# Interface mutations in a minibinder against diphthamide biosynthesis protein 3

Target, diphthamide biosynthesis protein 3 from Trypanosomatidae: MEEFHYEEVQLSEMTLEDGVLRFPCPCGDLFELLLEDFISGSDVAQCPTCSLTIKVLFSKEEKNHFLALNTVGDVCAAAA

Starting binder, 90 residues: SLSMMLVDLLTKMIERARELEREAPEEARRIIDELQRIRREVERDFDEAERRLSSEELMEEEMRLFKKYVRKIKEMYRKIMRLEEKIRSR

Backbone model:
Amino acid sequence: MEEFHYEEVQLSEMTLEDGVLRFPCPCGDLFELLLEDFISGSDVAQCPTCSLTIKVLFSKEEKNHFLALNTVGDVCAAAA
Amino acid sequence: SLSMMLVDLLTKMIERARELEREAPEEARRIIDELQRIRREVERDFDEAERRLSSEELMEEEMRLFKKYVRKIKEMYRKIMRLEEKIRSR
Repeated sequence: MEEFHYEEVQLSEMTLEDGVLRFPCPCGDLFELLLEDFISGSDVAQCPTCSLTIKVLFSKEEKNHFLALNTVGDVCAAAA
Repeated sequence: SLSMMLVDLLTKMIERARELEREAPEEARRIIDELQRIRREVERDFDEAERRLSSEELMEEEMRLFKKYVRKIKEMYRKIMRLEEKIRSR
């Protein structure tokens, strides 16, 4: 089943802050993808205000590199 | 539904543009009026498709309409961002 996304966004265009990947939404809020959900296999960020989604694009190598840079120590220990 | 997602987004964009009315009333009003027109078009076009098409044809048409209106929304988003930047740089 094909999902209806507002846009497809490269991982490199997302901003990571406090464990959340973010990208600007036209509504004035931000599309959000929790880092823990990203680690678990999610590639969809959702706007909490308008409920639109974007698809986050990355290769397996890009994801692994991103996680190596941004999860040293803490987040990997939460996986269950 | 796709139409409800687009309508909700357009409604929120109207609210965002209204926040600019104090600083740029004429430009904000033009953006708001066009967003309201687009929202009415979305409602009309999706309603017409639902009345006219079988369930198989409907999915394809709704995807086409979604892409059509996402393009228009992106154009309006650029106008909002330009206006916001203009106000911030004052």

The target site comprised an N-terminal stretch containing Phe4, His5, Tyr6 and Glu7, a turn from Cys25 through Pro26 to Gly28, and a loop from Thr49 to Leu52. The binder faced this site with helices 1 and 3. All structures and binding effects were computed, and none was measured experimentally.

## Helix 1 at the target's Pro26 turn

R16Y, in helix 1, was predicted to impair binding severely. The binder's Arg16 had hydrogen-bonded to the backbone of target Cys25 and Pro26 and rested against Gly28, whereas the mutant could not be placed reliably. A rigid tyrosine ring probably could not reproduce arginine's flexible reach to the backbone. The starting design remained the parent sequence.

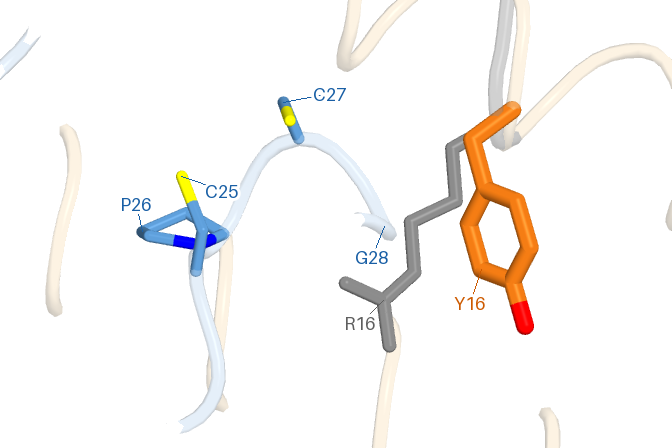
R16Y overlaid on the parent pose near target Cys25 to Gly28, with the old side chain in gray, the new one in orange and target residues in blue. In every panel, a dashed line is a polar contact in that particular model; the description keeps to bonds found in a majority of the models.

For L9A, also in helix 1, predicted binding was stronger. The binder's Leu9 had touched target Pro26, Cys27 and Leu52, of which alanine kept only Leu52. Elsewhere, binder Met5 gained contact with target Ser51, binder Asp8 hydrogen-bonded to that serine, and binder Ile73 reached target Pro26. The smaller side chain may have let its neighbors settle closer to the target. L9A was carried forward.

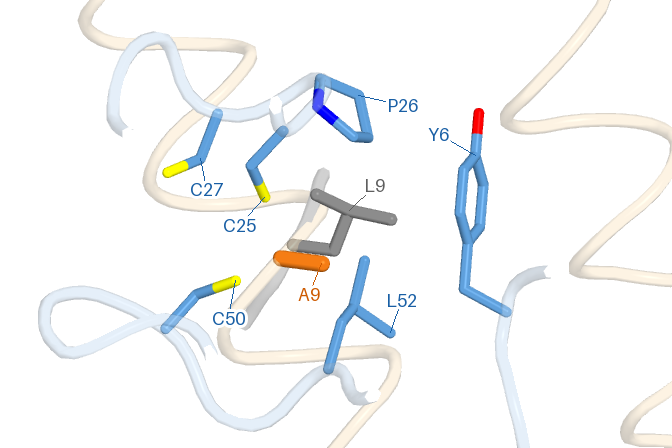
L9A with target Tyr6, Pro26, Cys27, Cys50 and Leu52.

## Helix 3 beside the target's Tyr6

The predicted effect of K74V, in helix 3, was strongly negative. The binder's Lys74 had lain against target Tyr6 and Glu7, and no dependable complex was obtained with valine. Lysine's long chain and positive tip plausibly suited an aromatic ring next to an acidic residue. The mutation was discarded.

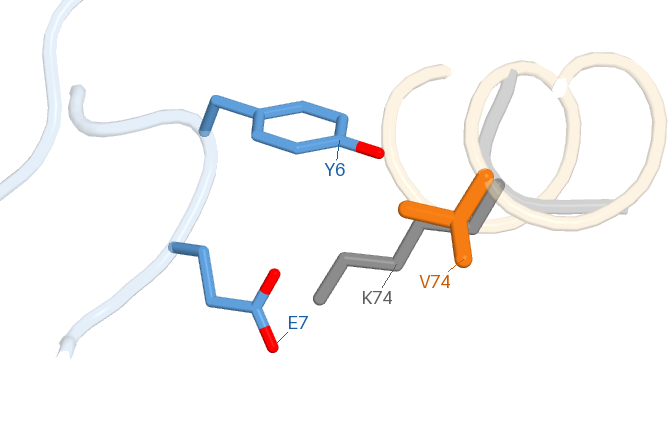
K74V superimposed on the parent pose beside target Tyr6 and Glu7.

I73M, at the adjacent position, left predicted binding essentially unchanged. The binder's Ile73 had contacted target Tyr6 and Pro26, and methionine retained only Tyr6. Meanwhile, binder Ala9 met target Cys50, and binder Lys74 formed a salt bridge with target Glu7. These gains may have offset the loss, and the parent sequence kept isoleucine.

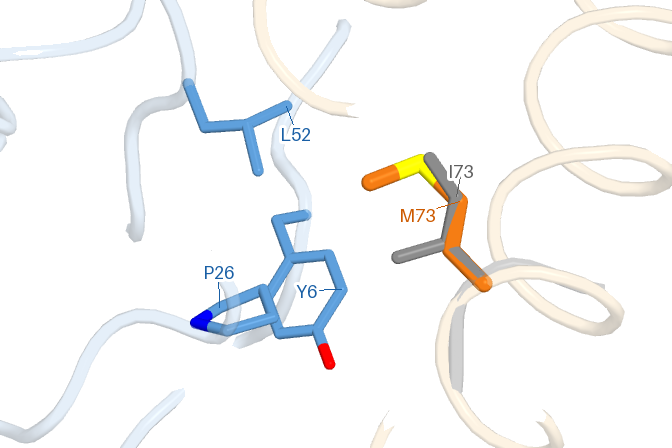
I73M with target Tyr6, Pro26 and Leu52.

## The start of helix 1 at the target's Phe4

With L2M, predicted binding was about the same. Methionine, like leucine, provided a nonpolar surface against target Phe4. Binder Asp8 and Ala9 gained contact with target Cys50, while target Ser51 lost its packing against binder Met5 and its hydrogen bond from binder Asp8. The exchange appeared to be roughly neutral, and the mutation was not kept.

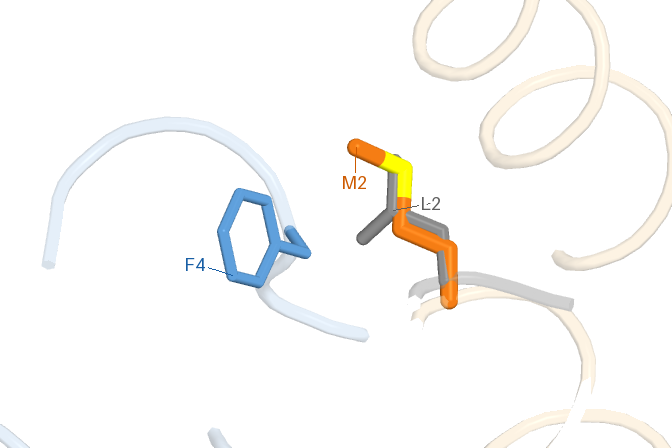
L2M beside target Phe4.

L2P was predicted to improve binding. Proline preserved leucine's contact with target Phe4, and binder Met5 and Glu62 now also met that ring. Proline is often tolerated in the first turn of a helix, and its compact shape may have left more room for the phenylalanine than leucine or methionine did. The parent sequence became L2P+L9A.

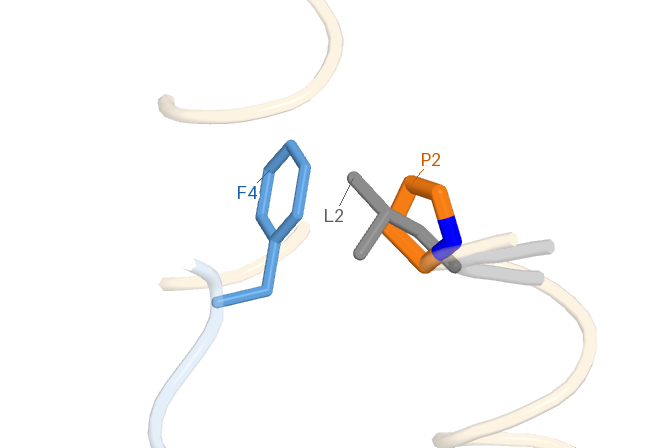
L2P beside target Phe4.

## Helix 3 along the target's N-terminal stretch and turn

I73L greatly reduced predicted binding. In the current parent sequence, Ile73 sat against target Pro26, but the mutant had no well-defined position on the target. Since methionine had been tolerated here, a simple need for isoleucine's branching could not account for the result, and the contacts left it unexplained. Isoleucine was retained.

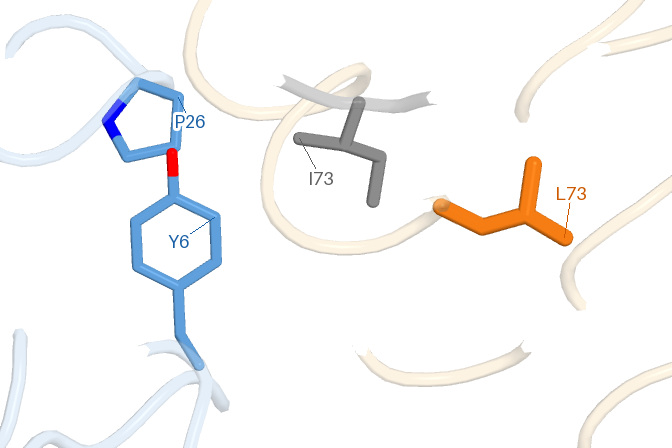
I73L overlaid on the parent pose near target Tyr6 and Pro26.

M63R, earlier in helix 3, had a large negative predicted effect. The binder's Met63 had packed against target Glu2 and Phe4, and the arginine mutant gave no reliable binding arrangement. Despite the nearby glutamate, a charged group was probably a poor match for the nonpolar surroundings of the phenylalanine. The parent sequence was unchanged.

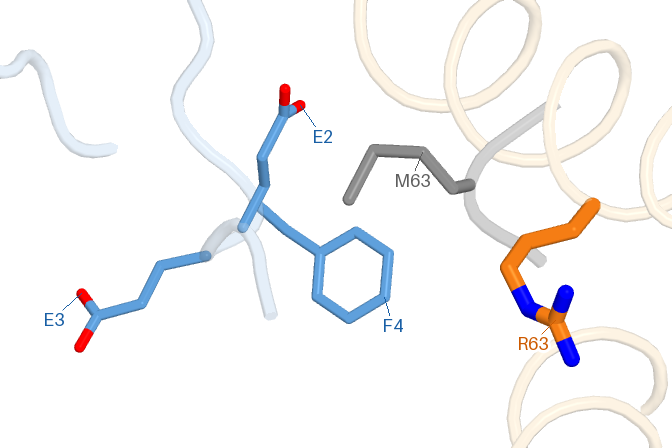
M63R on the parent pose, with target Glu2, Glu3 and Phe4.

For K74I, predicted binding was much weaker. The binder's Lys74 had run alongside target Tyr6, whereas the mutant's placement was uncertain. Isoleucine offers more nonpolar surface than valine, so the result suggested that hydrophobic bulk alone could not replace lysine. The mutation was dropped.

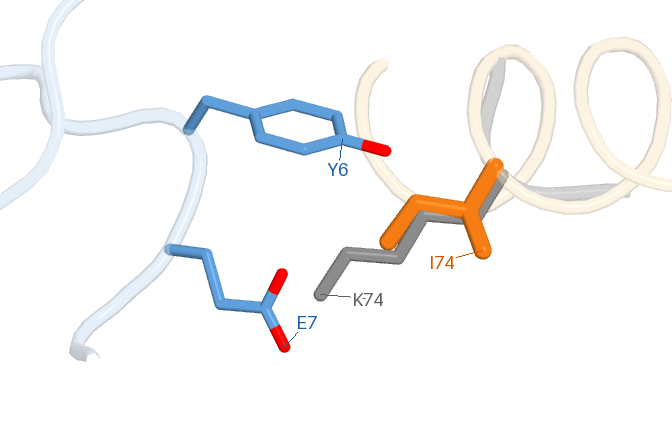
K74I superimposed on the parent pose beside target Tyr6 and Glu7.

## Side chains flanking the target's Pro26 turn

R16D was predicted to impair binding markedly. In the parent sequence, Arg16 hydrogen-bonded to the backbone of target Pro26 and leaned on Gly28, while aspartate only grazed target Cys27 and Gly28. A short, negatively charged side chain cannot donate a hydrogen bond to a backbone carbonyl, which likely contributed. Arginine stayed in place.

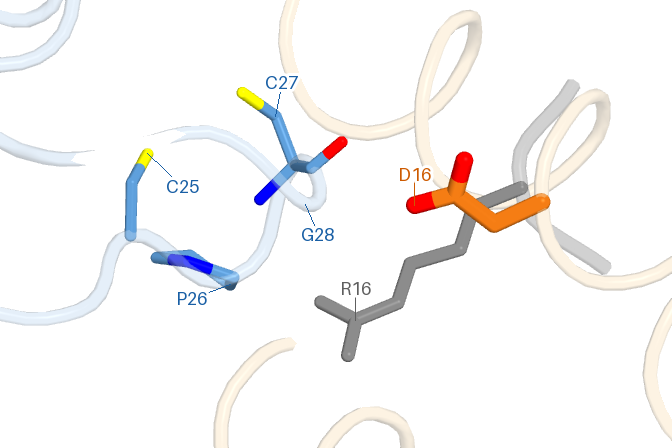
R16D with target Cys25, Pro26, Cys27 and Gly28.

With R16V, predicted binding was far weaker. Arginine had reached target Pro26 and Gly28, but the valine mutant could not be positioned with confidence and was set aside. Aromatic, acidic and small nonpolar replacements had now all fared poorly, consistent with a preference for arginine's length, charge or hydrogen-bond donors.

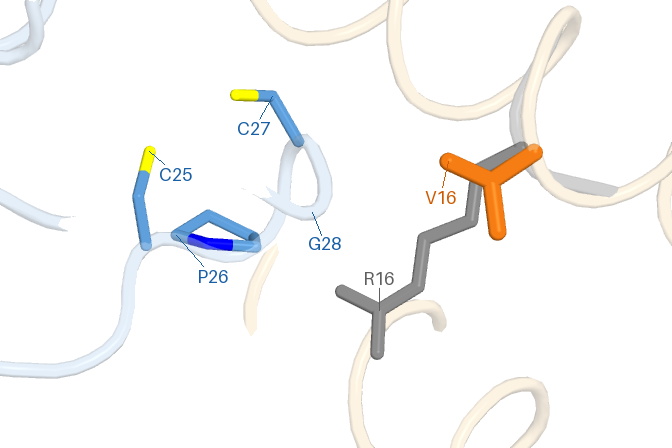
R16V overlaid on the parent pose near target Cys25 to Gly28.

Y77F, in helix 3, had an approximately neutral predicted effect. The binder's Tyr77 had covered target Pro26, and phenylalanine did the same while also touching Cys25. Aromatic rings pack well against proline, and the hydroxyl group appeared dispensable. The parent sequence kept tyrosine.

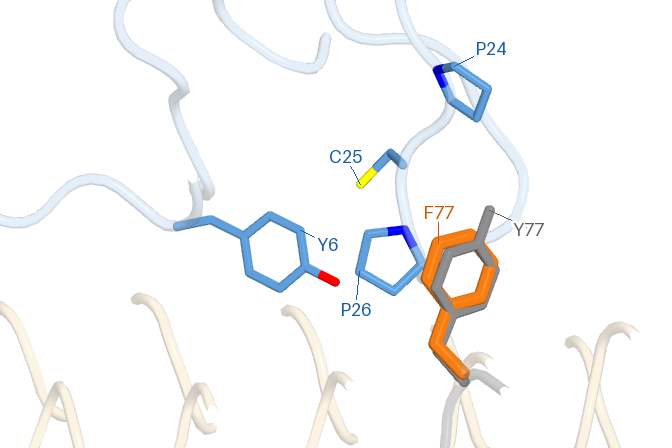
Y77F with target Tyr6, Pro24, Cys25 and Pro26.

## Helix 3 against the target's aromatic residues

K74V, now made in the L2P+L9A parent sequence, again reduced predicted binding sharply. Lysine had contacted target Tyr6, and valine yielded no trustworthy complex. Proline at binder position 2 evidently did not compensate for the substitution, so lysine was retained.

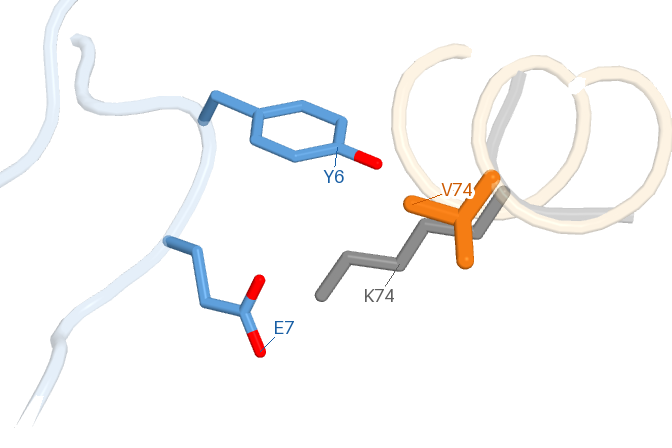
K74V on the parent pose, with target Tyr6 and Glu7.

The predicted effect of F66I was strongly negative. The binder's Phe66 had spanned target Phe4 and His5, whereas isoleucine reached only Phe4. Binder Met59, Glu62 and Met63 also lost contact with target Phe4. New contacts arose between binder Leu6, Lys12 and Ile73 and target Phe4, Cys50 and Tyr6, respectively, but apparently did not make up the loss. The broad ring of binder Phe66 may have held this target stretch against helix 3, and it was kept.

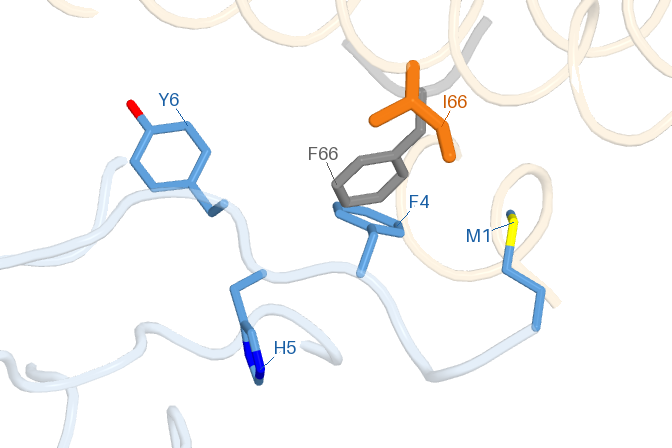
F66I with target Met1, Phe4, His5 and Tyr6.

K74M made predicted binding much weaker. Unlike the parent sequence, with its lysine against target Tyr6, the mutant had no clear binding mode, and it was not adopted. Methionine is long and unbranched, so the branching of valine and isoleucine could not be the whole explanation at this position. All three lack lysine's positive charge, which may have mattered near target Glu7, although the parent sequence showed no steady salt bridge there.

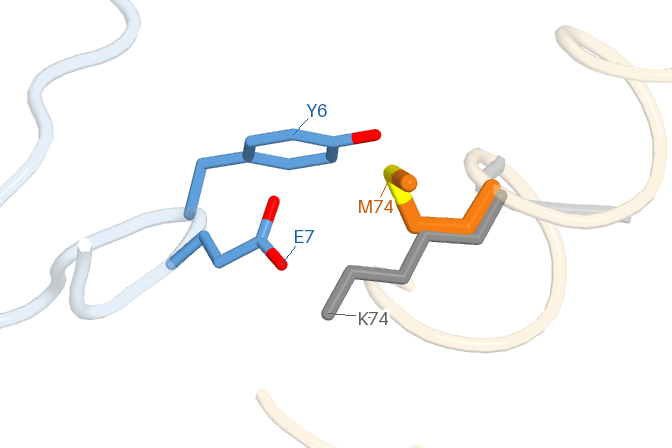
K74M superimposed on the parent pose beside target Tyr6 and Glu7.

## The C-terminal part of helix 3

For I80R, predicted binding was improved. The binder's Ile80 had made no consistent target contact, whereas arginine hydrogen-bonded to the backbone of target Pro26. Binder Arg16 lost its own hydrogen bond to that backbone but stayed against target Gly28, and binder Lys12 lost contact with target Cys27. The turn may have been more favorably approached by a long donor on helix 3. I80R was carried forward.

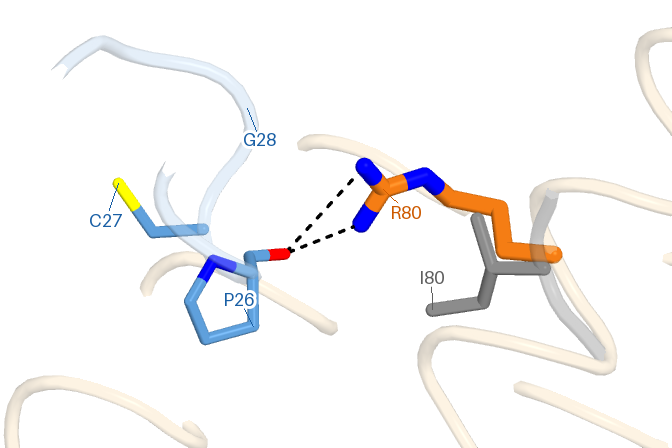
I80R with target Pro26, Cys27 and Gly28.

## The complete interface

The best design was L2P+L9A+I80R, with a confidently modelled interface and far stronger predicted binding than the starting design.

Final binder: SPSMMLVDALTKMIERARELEREAPEEARRIIDELQRIRREVERDFDEAERRLSSEELMEEEMRLFKKYVRKIKEMYRKRMRLEEKIRSR

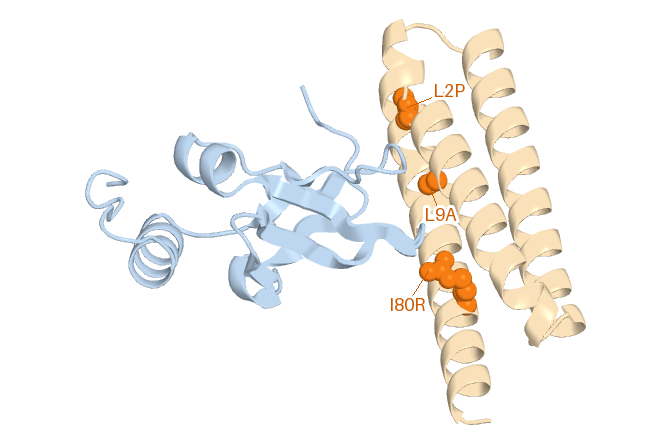
The final complex, with the target in pale blue, the binder in pale orange and side chains that differ from the start as orange spheres.

Around target Phe4, the predictions favored a largely nonpolar cluster of binder Pro2, Met5, Met63 and Phe66, bordered by Glu62. Proline was preferred to leucine or methionine at position 2, while arginine at 63 and isoleucine at 66 were strongly disfavored. Target Tyr6 was met by binder Val70 and Lys74, and the lysine tolerated none of the nonpolar replacements tried.

At the target's Thr49 to Leu52 loop, the predictions favored a small alanine over leucine at binder position 9, accompanied by a hydrogen bond between binder Asp8 and target Ser51.

At the target's Pro26 turn, they favored nonpolar cover for the proline ring and a long donor for the backbone. Binder Met13, Ile73 and Tyr77 supplied the cover, with phenylalanine acceptable at 77 and methionine, but not leucine, acceptable at 73. Binder Arg80 supplied the hydrogen bond. Arginine was also favored at binder position 16, where tyrosine, aspartate and valine, all tested before Arg80 was introduced, were predicted to impair binding severely.